User: The target is D-aminoacyl-tRNA deacylase from Bacillota, with this sequence: MRALIQRTFKSRLSVDGQLISEIPSGLTIFLGIEKGDTDEQADYFARKVSKLRVFRDENDKMNLDIKQAGGEILLVSQFSLAGTLGKGTGNRPDFGHAELPDRARYLYERVTEKIREEGIVVKNGVFGAHMFIEQEQDGPLSFVFEC

The starting minibinder is: GAEAEAEARKKDLDKFRELLAKNGYVFTSKEMLGFTTLESFQRFDKKGKLIVIQLLIDPKFRFNIIIHRFRN

Model: All structures and binding changes discussed here are computed predictions, not measurements.

User: I'm thinking about K60N for the binder. Is it worth it?

Model: Not for binding; no change is expected. K60 sits in a binder loop with no stable contact to the target, and asparagine makes none either, so there seems to be little to gain or lose. The starting design remains the template, the best design so far, on which each new mutant is built.

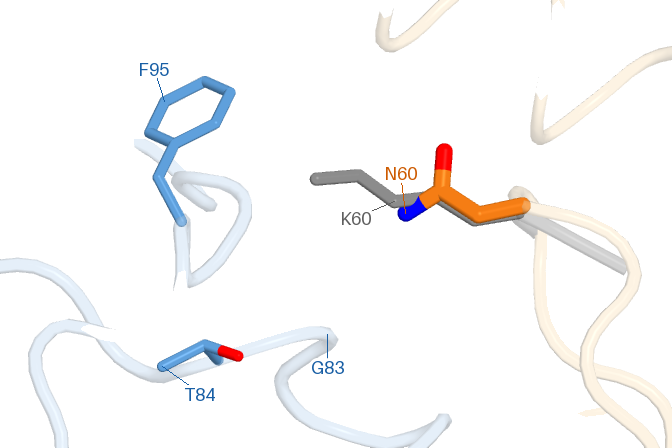
K60N near target G83, T84 and F95, with the old side chain in gray, the new one in orange and target residues in blue. Only one of the repeated predictions is pictured each time, with dashes for its possible hydrogen bonds; a bond that most other predictions lack is treated as absent in the text.

User: If Q54Y were made, would binding to the target suffer?

Model: Yes, it is predicted to suffer badly. Q54, on the binder's third strand, only grazes target Q6. With tyrosine, the complex cannot be modelled with confidence, so there are no new contacts to read. A bulky ring may simply not fit here. The template keeps Q54.

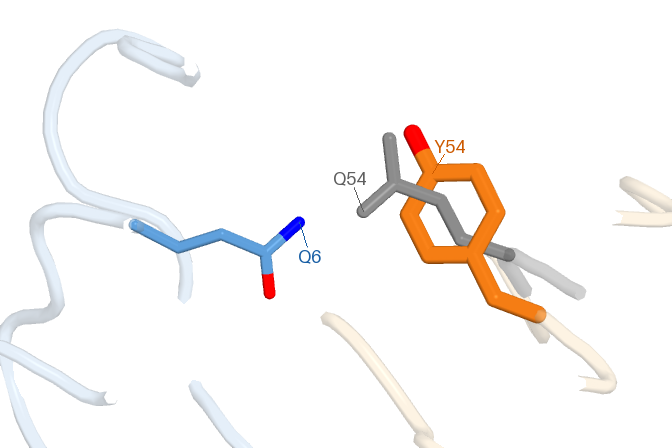
Q54Y beside target Q6.

User: Is binding preserved, improved or reduced following I65G?

Model: Reduced, according to the prediction. I65 lies on the binder's fourth strand, where its backbone hydrogen-bonds with target M131 and I133 and its side chain rests against target F132. The mutant has no reliable placement on the target. Glycine removes the hydrophobic side chain and makes the backbone more flexible, and either could undermine the pairing of the strands. I65 stays.

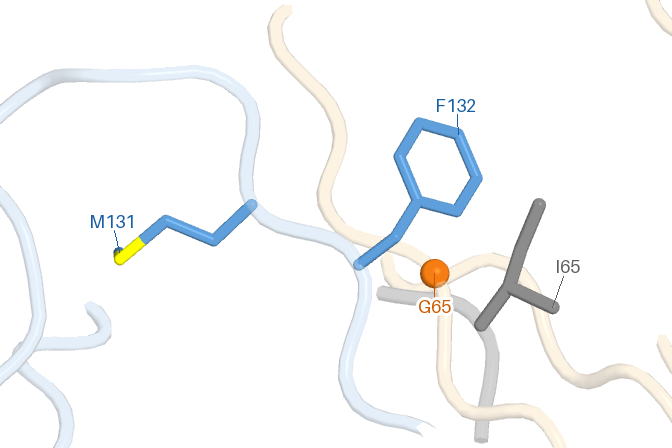
I65G with target M131 and F132.

User: Is Q54R worth making?

Model: Probably not; binding is predicted to fall. The original glutamine lightly touches target Q6, while arginine, like tyrosine, leaves the binding position uncertain. Both replacements are larger than glutamine, which suggests limited room, though no modelled contact confirms it. The template is unchanged.

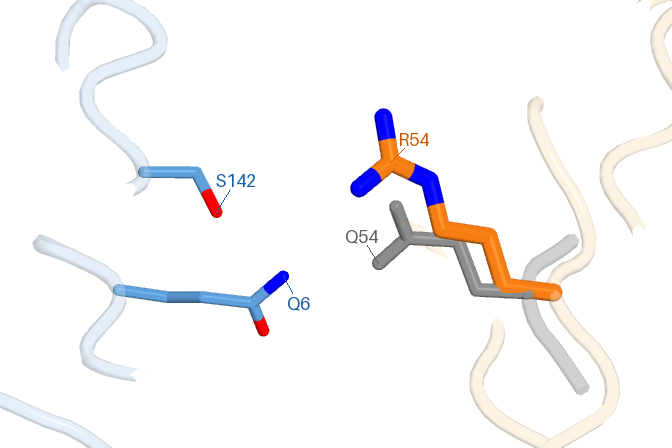
Q54R near target Q6 and S142.

User: Would L38I/P59F hurt binding?

Model: No, it is expected to hold steady. On the binder's second strand, I38 skims target L4 just as L38 does. In the loop, P59 has no lasting target contact, whereas F59 settles against target F79 and F95. Aromatic rings generally make good neighbors, but the contacts don't explain why the pair brings no net gain. Neither replacement is carried forward.

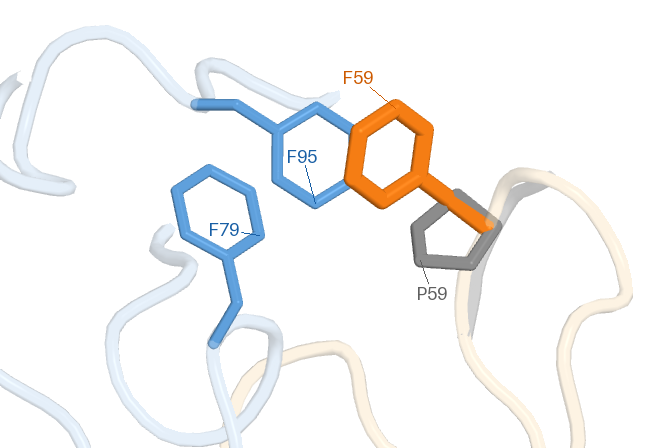
P59F with target F79 and F95, the old binder laid onto the new pose.

User: Does I65L preserve, improve or reduce binding?

Model: The prediction is that it preserves it. Leucine retains isoleucine's backbone hydrogen bonds with target M131 and I133, along with its contact with target F132. A hydrophobic side chain of the same size apparently does the same job. With nothing gained, the template keeps I65.

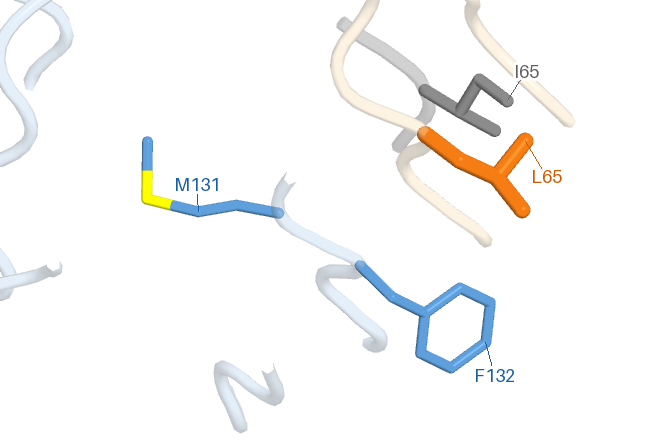
I65L with target M131 and F132.

User: What about I65M? Is that worthwhile?

Model: Not for binding, which is predicted to stay about the same. Methionine also maintains the backbone pairing with target M131 and I133 and lies against target F132, although binder I67 loses its own contact with that ring. Taken with glycine and leucine, this suggests that position 65 needs some hydrophobic bulk but is tolerant about shape. The template stays as it is.

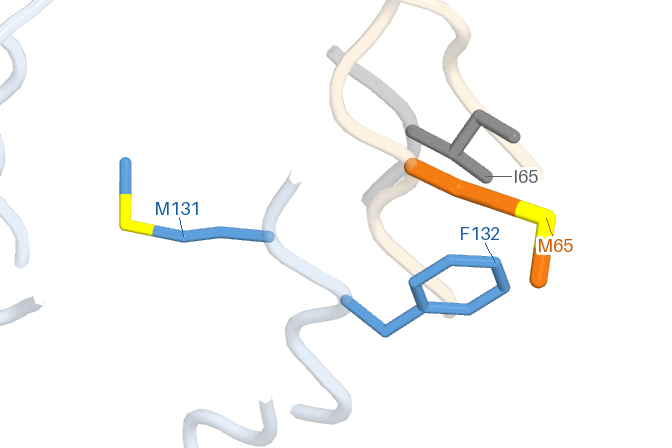
I65M with target M131 and F132.

User: If H68N were made, would binding suffer?

Model: No, it is actually predicted to improve greatly. H68, on the fourth strand, hydrogen-bonds to target Q135 and Q137 and presses against both. Asparagine keeps those hydrogen bonds and the packing with Q137, but no longer leans on Q135. A compact amide may meet these glutamines with less crowding than a ring does, though the contacts alone don't account for so large a gain. This mutant becomes the template.

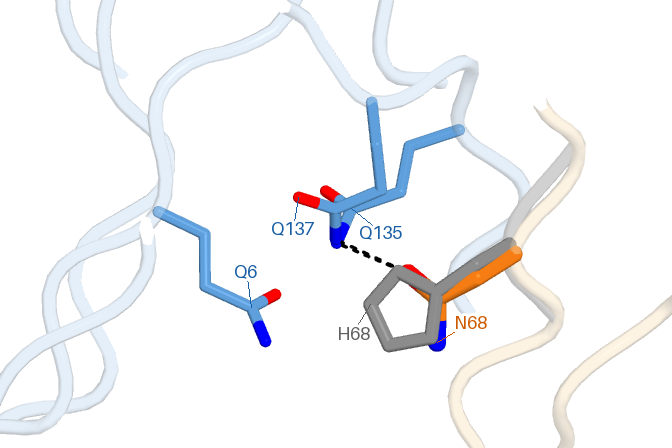
H68N among target Q6, Q135 and Q137.

User: Is binding preserved, improved or reduced following L33R?

Model: It is predicted to be reduced. L33, on the binder's first strand, touches target V144, and arginine does too. Since the contact survives, the cost may be chemical: valine suits a hydrophobic partner and offers nothing to offset a charge. L33 is retained.

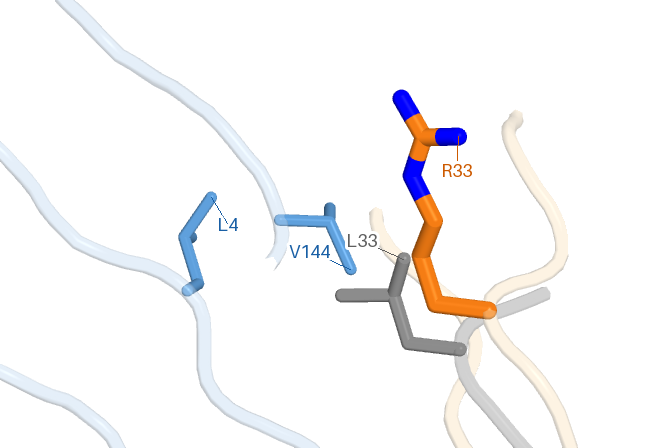
L33R near target L4 and V144.

User: I'm thinking about F35P/I67L. Is it worth it?

Model: Probably, yes. A gain in binding is predicted. In a binder loop, F35 only brushes target R2, E34 and S80, while proline sits firmly against target E34. On the fourth strand, L67 keeps isoleucine's backbone bonds with target I133 and Q135 and its contact with E134, and also reaches F132, which I67 misses in the current template. Binder T36 loses its contact with target Q78.

A stiffer loop or better coverage of the aromatic ring could explain the gain, but the replacements come together, so neither can be credited alone. Both join H68N in the template.

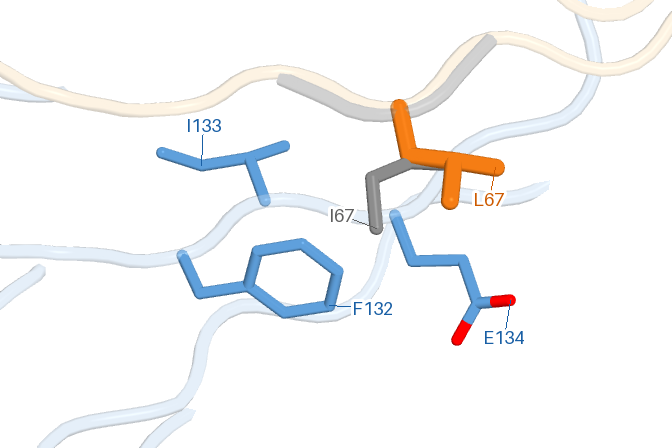
I67L with target F132, I133 and E134.

User: Would I66L weaken binding?

Model: Yes, weaker binding is expected. From the fourth strand, I66 nestles against target F30, I133 and Q135, whereas leucine reaches only F30. The two are the same size, but isoleucine branches closer to the backbone, and that shape seems to fill this site better. The template keeps I66.

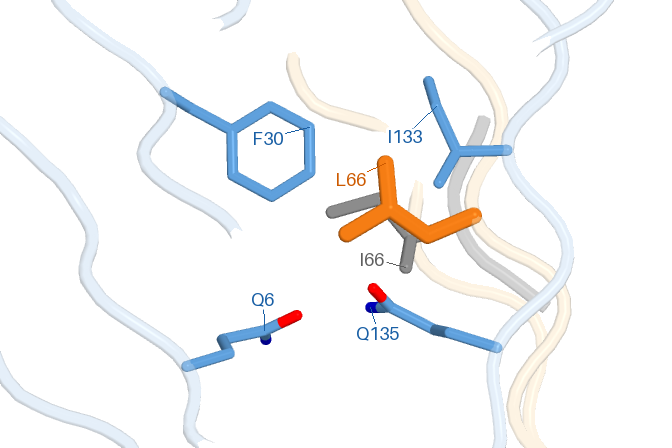
I66L among target Q6, F30, I133 and Q135.

User: Following R71I, is binding preserved, improved or reduced?

Model: Reduced, in the prediction. R71, just beyond the binder's fourth strand, lies against target F9 and E136 and forms a salt bridge with E136. Isoleucine holds on to F9 but loses the glutamate entirely. Hydrophobic contact alone apparently cannot make up for the charge pair, and R71 stays.

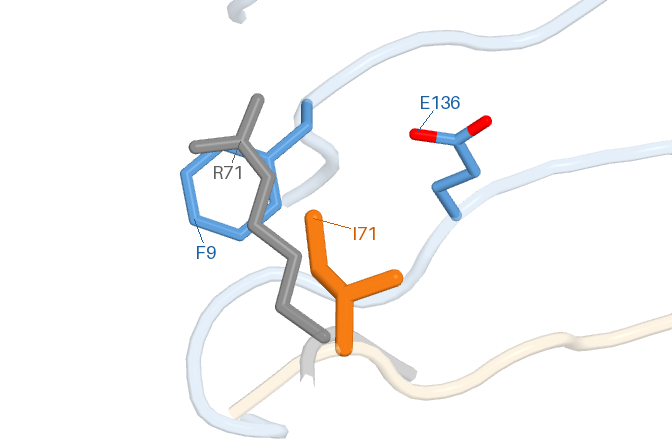
R71I with target F9 and E136.

User: Is G34R/N68Q worth trying?

Model: Probably not; a drop in binding is predicted. Binder G34, in a loop, is only in slight contact with target R2, and arginine pushes up against it, bringing positive charges close together. Q68 keeps asparagine's hydrogen bonds to target Q135 and Q137, adds one to Q6, and presses on Q135 as well as Q137, as histidine does. Binder L33 also gains contact with target L4.

Charge repulsion could outweigh these additions, or the longer side chain at 68 could crowd its site; this mutant cannot separate the two. Neither replacement is kept.

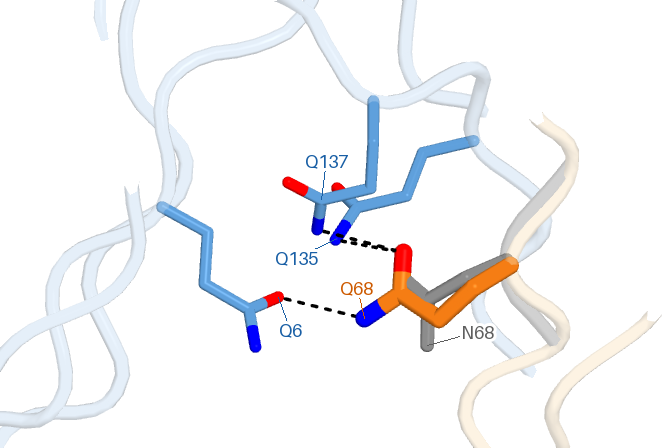
N68Q among target Q6, Q135 and Q137.

User: If I66Y were made, would binding suffer?

Model: Yes, a large loss is predicted. Isoleucine fits against target F30, I133 and Q135, but tyrosine yields no trustworthy model of the complex. The ring is probably too big for the site. Since leucine also falls short, both size and shape appear to matter here. I66 remains.

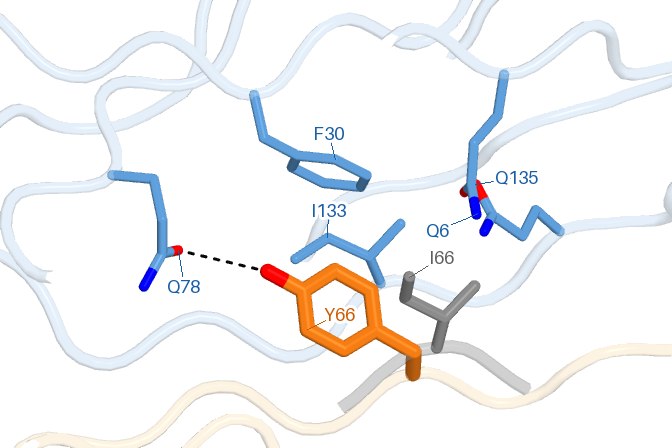
I66Y with target Q6, F30, Q78, I133 and Q135.

User: Does R71N leave binding preserved, improved or reduced?

Model: It is expected to be reduced. Asparagine touches target E136 and hydrogen-bonds to it, but gives up arginine's salt bridge and its contact with target F9. Isoleucine keeps only F9 and asparagine only E136, so arginine's advantage is likely that its long, charged side chain serves both. The template keeps R71.

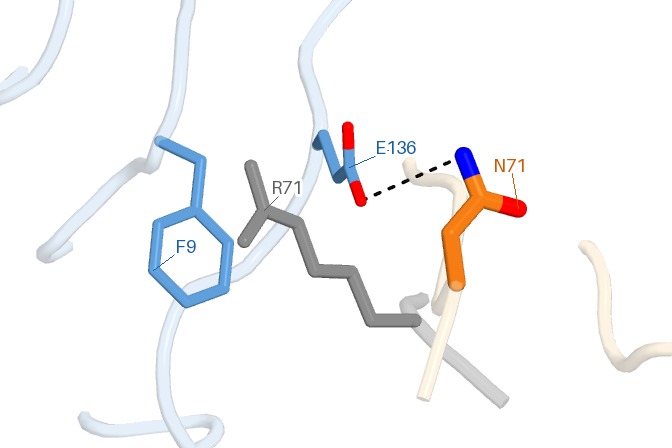
R71N with target F9 and E136.

User: What about K60N on the current template? Is it worth it?

Model: Probably, yes. This time binding is predicted to improve. K60 still has no consistent target contact, while N60 now just reaches target G83. So faint a contact hardly explains the gain. Because the same replacement is neutral in the starting design, its effect seems to depend on the replacements adopted since. It joins the template.

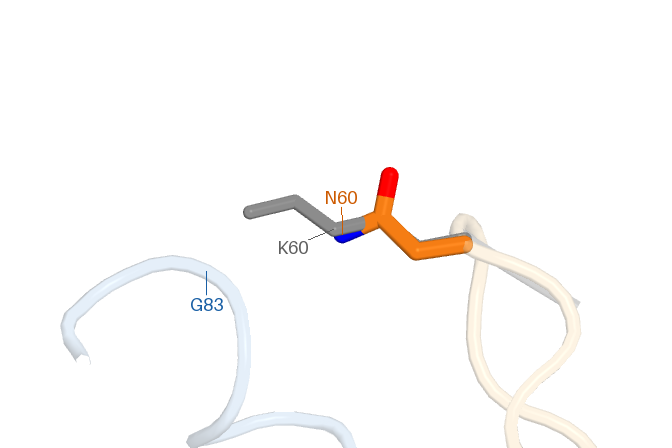
K60N beside target G83.

User: Which design is best overall, and what does this target want from a binder?

Model: The best carries F35P/K60N/I67L/H68N. It has a confidently modelled interface and is predicted to bind far better than the starting design. Its sequence is: GAEAEAEARKKDLDKFRELLAKNGYVFTSKEMLGPTTLESFQRFDKKGKLIVIQLLIDPNFRFNIILNRFRN

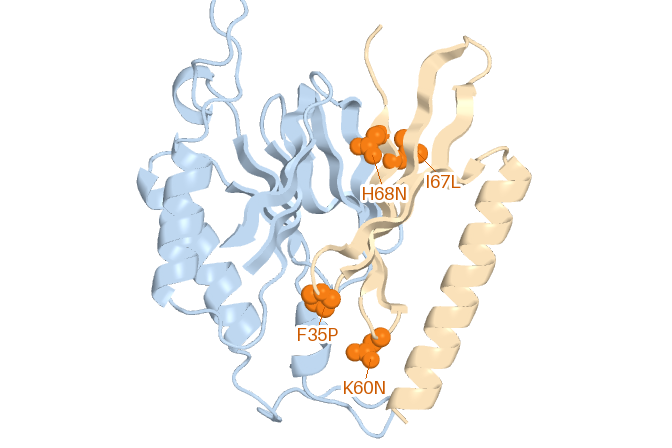
The whole final complex, with the target in pale blue, the binder in pale orange and side chains that differ from the start as orange spheres.

The predictions favor a binder strand that pairs with the target's strand from M131 to Q137, through backbone hydrogen bonds from binder positions 65, 67 and 69. Along it, position 65 needs a hydrophobic side chain against target F132, and isoleucine, leucine and methionine all serve. Position 66 is stricter, favoring isoleucine against target F30, I133 and Q135. At 68, a small amide facing target Q135 and Q137 gives the largest predicted gain. At 71, arginine engages both target F9 and E136. Binder R69 forms a salt bridge with target E134 and F70 meets target Q137 and P140, though neither is varied here.

Beyond that strand, the predictions favor leucine at binder position 33 against target V144, and glutamine at 54, which hydrogen-bonds to target Q6 in the final design. P35 and L67 are supported only as a pair, and N60 only once the other replacements are in place.

They argue against glycine at 65, leucine or tyrosine at 66, large side chains at 54, arginine at 33 and loss of the salt bridge at 71. Positive charge beside target R2 is also suspect, though it is never tried alone, and extra contacts are not in themselves a sign of better predicted binding.